Biochemist: A helical methionine, flanked by isoleucines and lysines, marks our site on a phage antitermination protein from Proteus.

The target is: MKNISKILEEWGAWVANDPIIFCLLNKKKTIPEKIKLRKQCTHHKANIINDLMKMLMIYNKEDYQLLINYYVFGKTFIELAKYEKCSDTYIGKKLKKAEGLVEGMLIFYMKIENIKRLK

The starting nanobody, numbered sequentially along its chain, is: DVQLVESGGGLVQAGGSLRLSCAASGFTFSDETMYWGRQAPGKGREWVSGIDMFEINTAYASSVKGRFTISRDNAKNTLYLQMNNLKPEDTALYYCAKGKTGHFVKLTADNFDYWGQGTQVTVSS

Co-folded model of the target and the binder:
Amino acid sequence: MKNISKILEEWGAWVANDPIIFCLLNKKKTIPEKIKLRKQCTHHKANIINDLMKMLMIYNKEDYQLLINYYVFGKTFIELAKYEKCSDTYIGKKLKKAEGLVEGMLIFYMKIENIKRLK
Amino acid sequence: DVQLVESGGGLVQAGGSLRLSCAASGFTFSDETMYWGRQAPGKGREWVSGIDMFEINTAYASSVKGRFTISRDNAKNTLYLQMNNLKPEDTALYYCAKGKTGHFVKLTADNFDYWGQGTQVTVSS
């Protein structure tokens, strides 16, 4: 069974190692080496996830920012809780919700894309 | 050169289990939708299962749903089929396939680029 968290970890590593995409996100923040050293997804997979993240940014900016801070910038639950002025348990619930949105979009996206390629 | 090499077949009693493996080379395995198919003697090819490149969508033929589990290890370029509660009607040559699409609804010649040679599964009653 594939875990959406693992997909986003690999995507985050890909983003962290692309200087053009990193500049577009926020070049004032540093990215921990632990994120850059993670296994990266392929460019093909990254392009798919990027499209989903663009949609998320438009429709749910808070969840988008949470995922970027967690998966690209490597913020811990404690750091995120401080930033959002809430408990680290609540951050965990918000992260699961945000991951669920991306997971649902990815499931649907892959079914539609596959239908277009049939024949 | 694209190569798909299946293994893990054999003779098993009804109700038993087998795990098939498919070693892949010559293409970017992690970017491809992969399939298992089978061919019983005197019959056409039947699709069995498929898994997309994100491992988020899996599909199974109704005849094997609940008994078979498809999986992949992209680090090892290997596709798997765990077969439980095997029945005599599961007796067939099992092969993995690489397709042009990620969808699992129907297998046609237009969906597959390459096929392995297969591994024989024989289920005795």

Structural biologist: All the structures and binding outcomes here are computed, not measured.

Biochemist: Should the binder mutations Ser30Glu, Phe104Leu and Val105Thr, taken together, be avoided?

Structural biologist: No, they boost predicted binding, and this variant becomes the best design so far. The starting nanobody has no reliable placement on the target. Now Glu30, in CDR1, forms salt bridges with target Lys39 and Lys45, makes a backbone hydrogen bond to Lys45 and rests against Thr42. In CDR3, Leu104 and Thr105 only graze the target. An acid plausibly suits those lysines, but the three mutations share the credit.

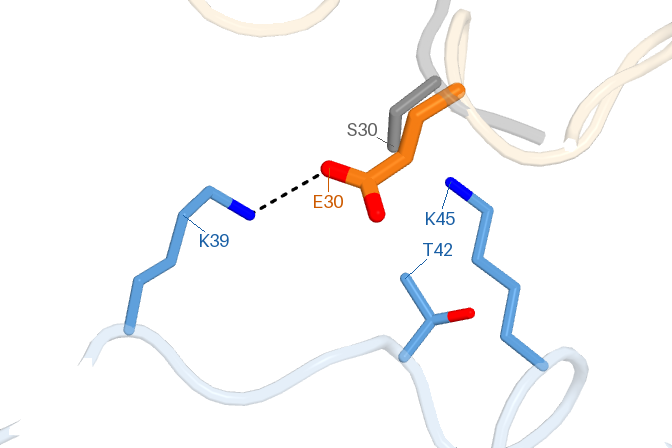
Ser30Glu, with the old side chain gray, the new one orange, and target Lys39, Thr42 and Lys45 blue. Dashes in these pictures mark polar contacts in a single prediction; the text goes by what most predictions agree on, which may be fewer bonds.

Biochemist: Building on that, is the Asp31His variant's binding stronger or weaker?

Structural biologist: Weaker, as modelled. Like aspartate, histidine hydrogen-bonds to target Thr42 and lies against Thr42 and His44. But the pose shifts, perhaps to accommodate the ring, and binder Glu30 loses its Thr42 contact and its backbone bond to Lys45.

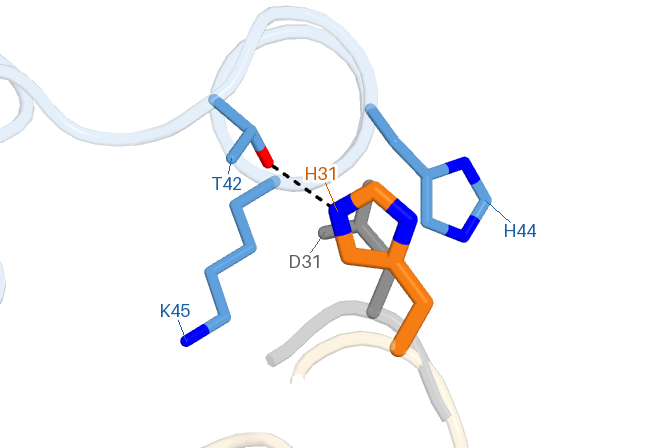
Asp31His beside target Thr42, His44 and Lys45.

Biochemist: With His103Phe, is binding tightened or loosened?

Structural biologist: Loosened, by the look of the prediction. This CDR3 histidine touches target Met110, while phenylalanine also reaches Tyr109, Glu113 and Arg117. That wider footprint doesn't explain the decline.

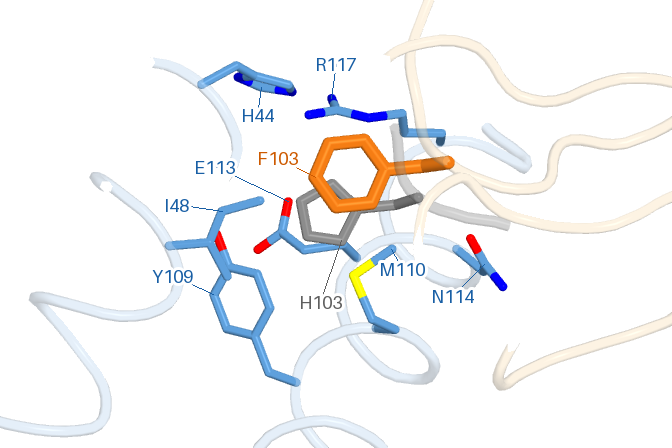
His103Phe near target Tyr109, Met110, Glu113 and Arg117.

Biochemist: Briefly, what does Glu30His do to binding?

Structural biologist: It's predicted to impair it severely, leaving no dependable pose. Histidine lacks the negative charge that pairs with target Lys39 and Lys45, which suggests that the glutamate helps anchor CDR1.

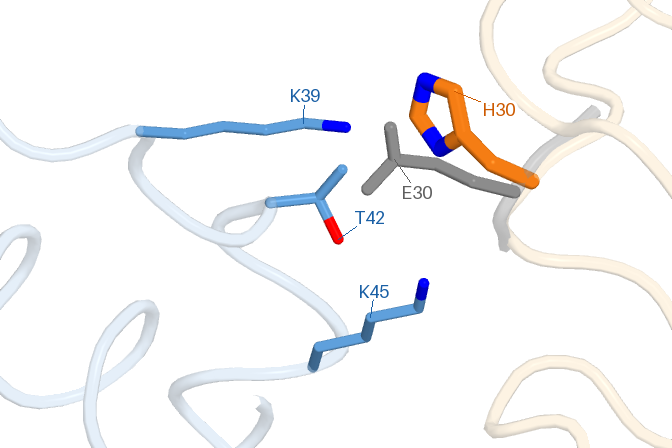
Glu30His with target Lys39, Thr42 and Lys45.

Biochemist: True or false: Asp52Met with Lys106Tyr would cost the nanobody some binding.

Structural biologist: True, much of the computed binding is lost, and the placement becomes uncertain. Beforehand, Asp52 in CDR2 leans on target Met110, while Lys106 in CDR3 has no steady partner. Either mutation could be responsible.

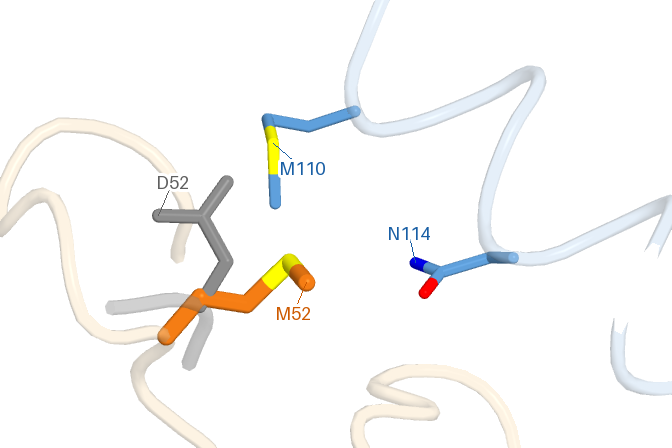
Asp52Met near target Met110 and Asn114.

Biochemist: Should Glu32Tyr with Ile56Val be avoided?

Structural biologist: No, predicted binding improves, and both join the best design so far. Position 32 makes no consistent target contact either way, and the smaller Val56 covers the same hydrophobic patch as isoleucine: target Leu106, Ile107 and Met110. Elsewhere, binder Leu104 gains a backbone-to-backbone hydrogen bond with Met110 and Thr105 meets target Glu113, while Asp52 leaves Met110. The benefit may be indirect, and neither mutation can claim it alone.

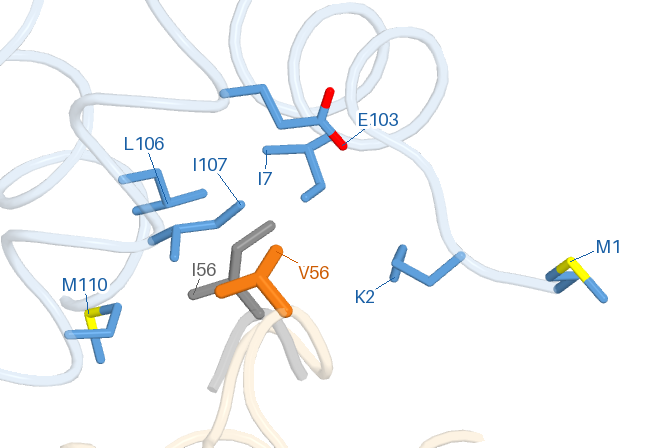
Ile56Val beside target Leu106, Ile107 and Met110.

Biochemist: Pick the word for binding with Glu30Tyr, His103Met and Thr105Tyr: stronger or weaker?

Structural biologist: Far weaker in the prediction, with no trustworthy pose. The variant removes the acid paired with target Lys45, replaces a histidine now hydrogen-bonded to the backbone of target Tyr109, and enlarges the residue against Glu113. The lost charge echoes Glu30His, though it isn't isolated here.

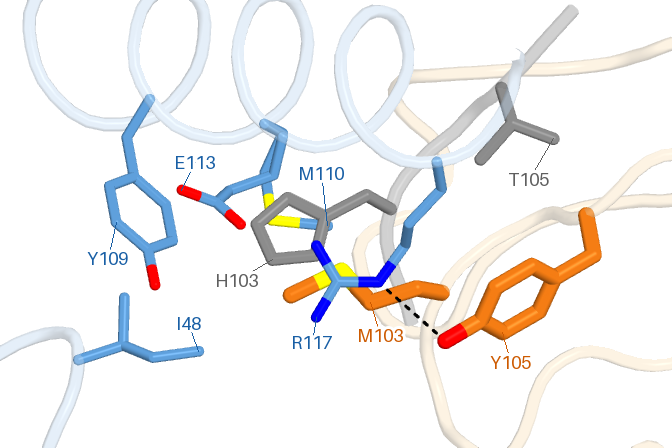
His103Met and Thr105Tyr near target Tyr109, Met110, Glu113 and Arg117.

Biochemist: Do Met53Ser, Asn57Phe and Thr105His together tighten or loosen binding?

Structural biologist: They're expected to loosen it greatly. Met53 in CDR2 spans target His44, Lys45, Ile48 and Met110, whereas serine offers only a backbone hydrogen bond to Lys45. Phe57 touches target Met110 and Lys111 but lacks asparagine's bond to the Ile107 backbone. Position 105 trades target Glu113 for Arg117, and binder Leu104 loses its backbone bond. Lost packing and hydrogen bonding probably both contribute.

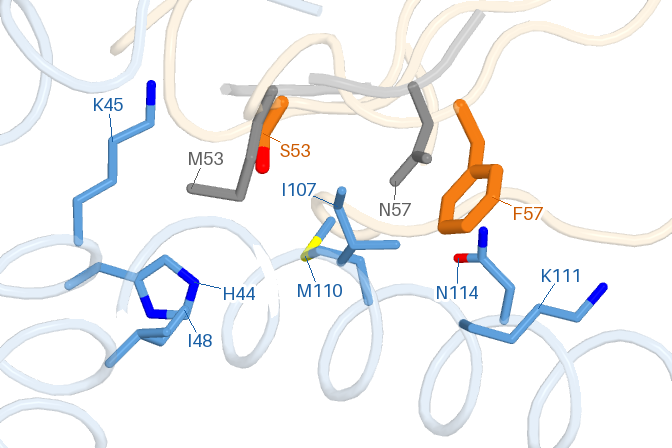
Met53Ser and Asn57Phe among target His44, Lys45, Ile48, Ile107, Met110 and Lys111.

Biochemist: In brief, how does His103Phe affect binding now that the binder carries Tyr32 and Val56?

Structural biologist: It again impairs modelled binding. Phenylalanine keeps contact with target Tyr109 and Met110 and adds Glu113 and Arg117, but its ring cannot hydrogen-bond to the Tyr109 backbone. Binder Asn57 and Leu104 also lose their bonds to the target backbone. Both results suggest that a polar ring suits this spot better.

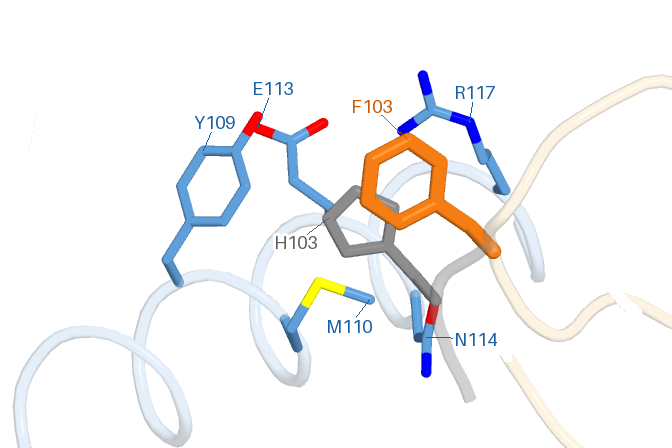
His103Phe with target Tyr109, Met110, Glu113, Asn114 and Arg117.

Biochemist: True or false: combining Asp31Pro, Phe54Met and Lys106Asp would cost some binding.

Structural biologist: True, the predicted loss is large, and no convincing pose remains. Proline replaces the aspartate bonded to target Thr42, and methionine replaces a CDR2 ring nestled among target Ile7, Lys45, Ile48, Ile49, Leu106 and Met110. Binder Lys106 only brushes target Glu113. The first two mutations look likelier causes, but their effects can't be separated.

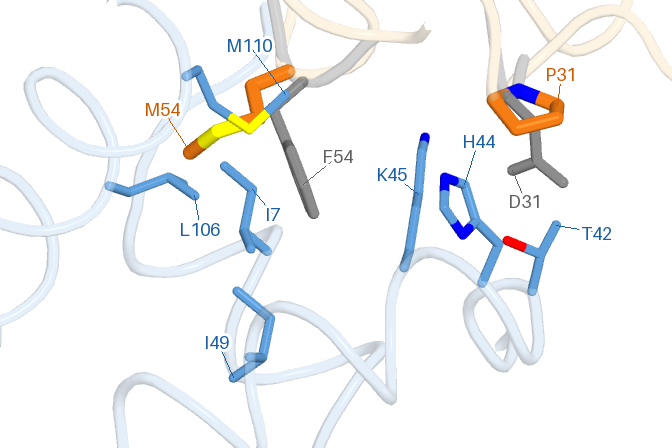
Phe54Met and Asp31Pro, laid onto the earlier design's pose, with target Ile7, Thr42, His44, Ile49 and Met110.

Biochemist: Should Asp31Leu be avoided?

Structural biologist: Yes, computed binding drops sharply. Leucine still touches target His44 but gives up both the hydrogen bond and the packing with Thr42. A new bond from binder Thr101 to target Glu113 apparently can't compensate. This polar patch seems a poor home for a greasy side chain.

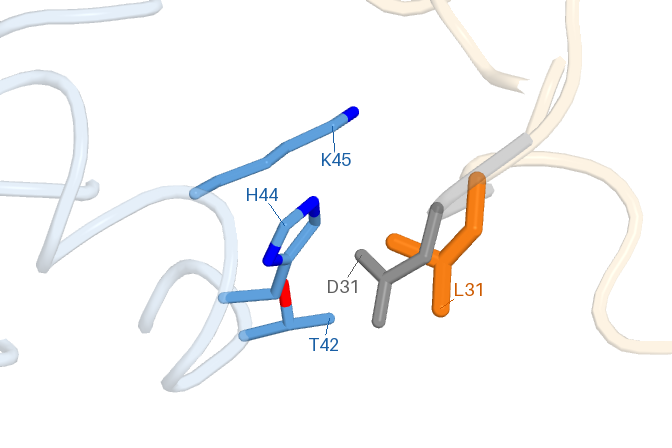
Asp31Leu beside target Thr42, His44 and Lys45.

Biochemist: Is binding stronger or weaker for the variant with Glu30Ser and Val56Asn?

Structural biologist: Much weaker, as predicted, and the nanobody can't be placed with confidence. Serine cannot form the salt bridge to target Lys45, and asparagine puts a polar amide where valine meets target Leu106, Ile107 and Met110. Either mismatch could matter.

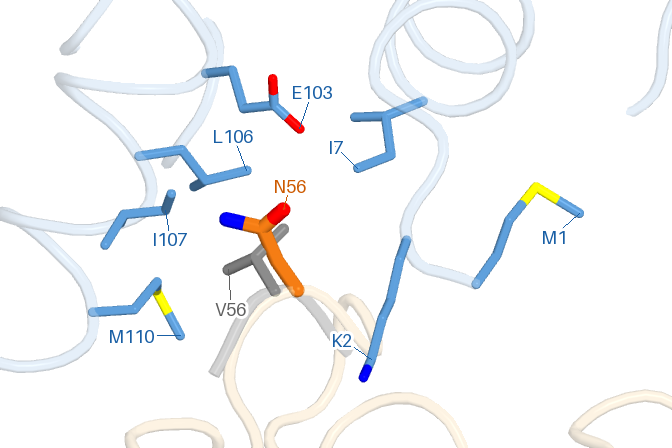
Val56Asn near target Leu106, Ile107 and Met110.

Biochemist: With Asp31Tyr, is binding tightened or loosened?

Structural biologist: Greatly loosened, going by the prediction, with no reliable pose. Tyrosine is probably too bulky for aspartate's place against target Thr42 and His44. Taken with histidine and leucine, it suggests a preference for a small polar side chain, perhaps specifically an acid.

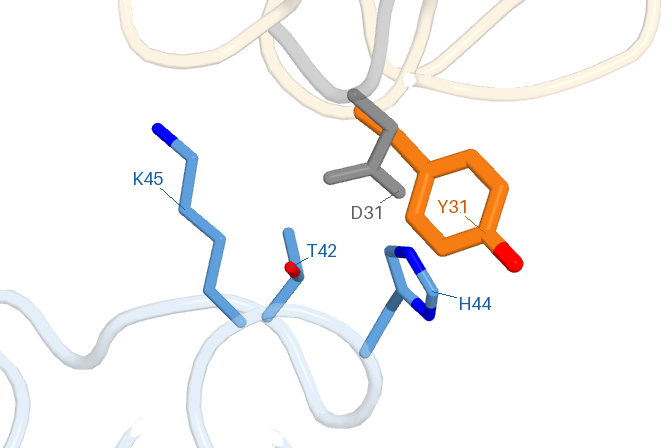
Asp31Tyr with target Thr42, His44 and Lys45.

Biochemist: Briefly, what do Phe54Trp and Thr105Asn together do to binding?

Structural biologist: They impair it badly in the model. Tryptophan meets the same target residues as phenylalanine, but neighbouring Val56 loses touch with target Met110. Asn105 gives up threonine's contact with target Glu113 and merely skims Asn114 and Arg117. Crowding in CDR2, a looser CDR3 or both may be at work.

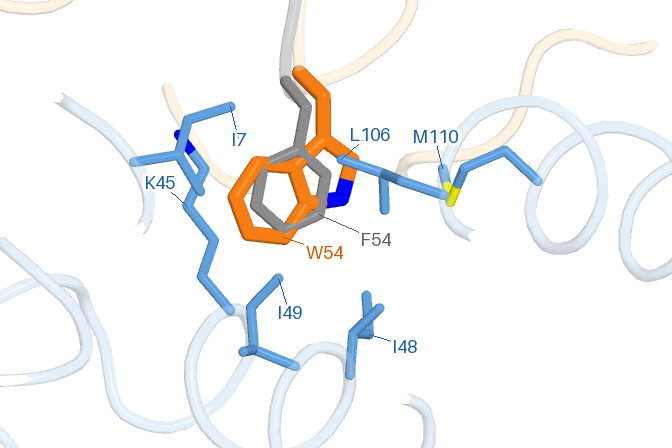
Phe54Trp among target Ile7, Lys45, Ile48, Ile49, Leu106 and Met110.

Biochemist: True or false: Ala109Val would cost the nanobody some binding.

Structural biologist: False; predicted binding rises greatly, making this the best design so far. Neither alanine nor valine at this CDR3 position steadily touches the target. Yet binder His103 gains a hydrogen bond to the backbone of target Ile112, and Thr105 now also presses against target Lys111 and Ile112. The branched valine may support a loop shape that fits better.

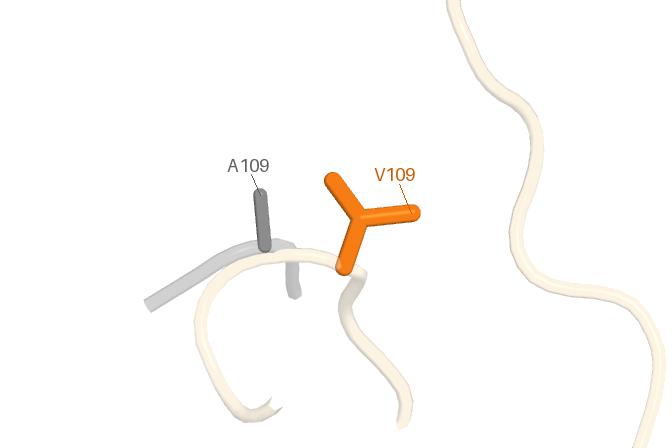
Ala109Val, with no target residue close enough to be drawn.

Biochemist: Should Leu104Asp be avoided?

Structural biologist: Yes, modelled binding falls steeply. Leucine's backbone bond to target Met110 disappears, and aspartate scarcely reaches Asn114. Binder His103 also loses its bonds to the backbones of target Tyr109 and Ile112. So a side chain can matter even when its residue binds through the backbone, possibly because a charge here rearranges the loop.

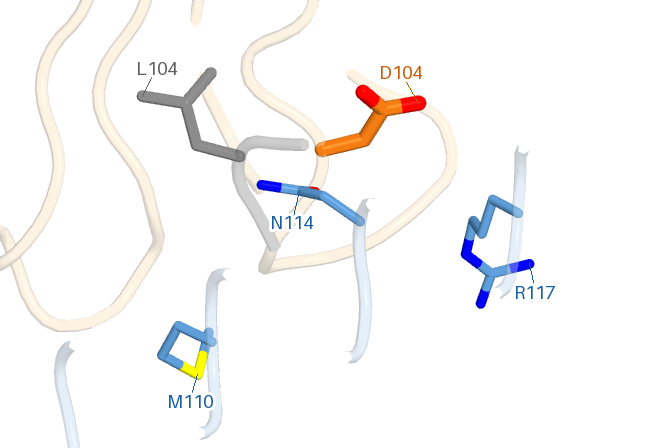
Leu104Asp near target Met110, Asn114 and Arg117.

Biochemist: Which design comes out best overall?

Structural biologist: The one carrying Ser30Glu, Glu32Tyr, Ile56Val, Phe104Leu, Val105Thr and Ala109Val. Its predicted binding is far better than the starting nanobody's, and its interface is confidently modelled.

Its sequence is: DVQLVESGGGLVQAGGSLRLSCAASGFTFEDYTMYWGRQAPGKGREWVSGIDMFEVNTAYASSVKGRFTISRDNAKNTLYLQMNNLKPEDTALYYCAKGKTGHLTKLTVDNFDYWGQGTQVTVSS

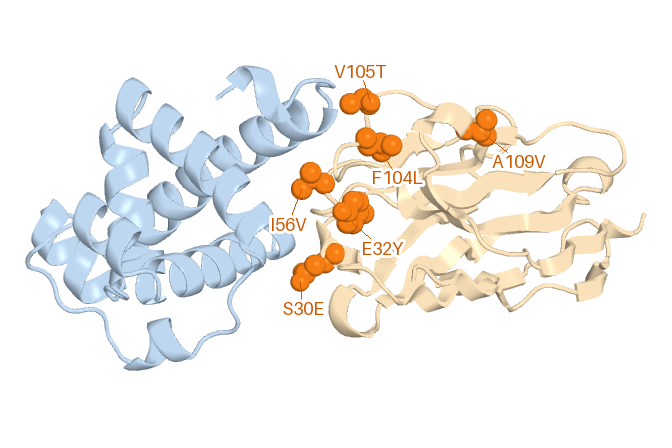
The whole final complex, with the target pale blue, the binder pale orange and the side chains that differ from the start as orange spheres.

Biochemist: So what does this target want from a binder?

Structural biologist: In CDR1, the predictions favor glutamate at 30, paired with target Lys45, and a compact aspartate at 31, hydrogen-bonded to target Thr42. In CDR2, they favor hydrophobic Met53, Phe54 and Val56 over target Met110 and the surrounding isoleucines, with Asn57 bonding to the target backbone, although those positions change only alongside others. In CDR3, they favor His103 and Leu104 for hydrogen bonds to the target backbone, a small Thr105 packed beside them, and valine at 109, away from the target.

They argue against removing either CDR1 acid, putting phenylalanine at 103 or placing aspartate at 104. Less certainly, they discourage polar residues at 53 and 56 and replacing the phenylalanine at 54. Touching more of this target is not enough: the favored designs keep the salt bridge, the hydrophobic packing and the backbone hydrogen bonds together.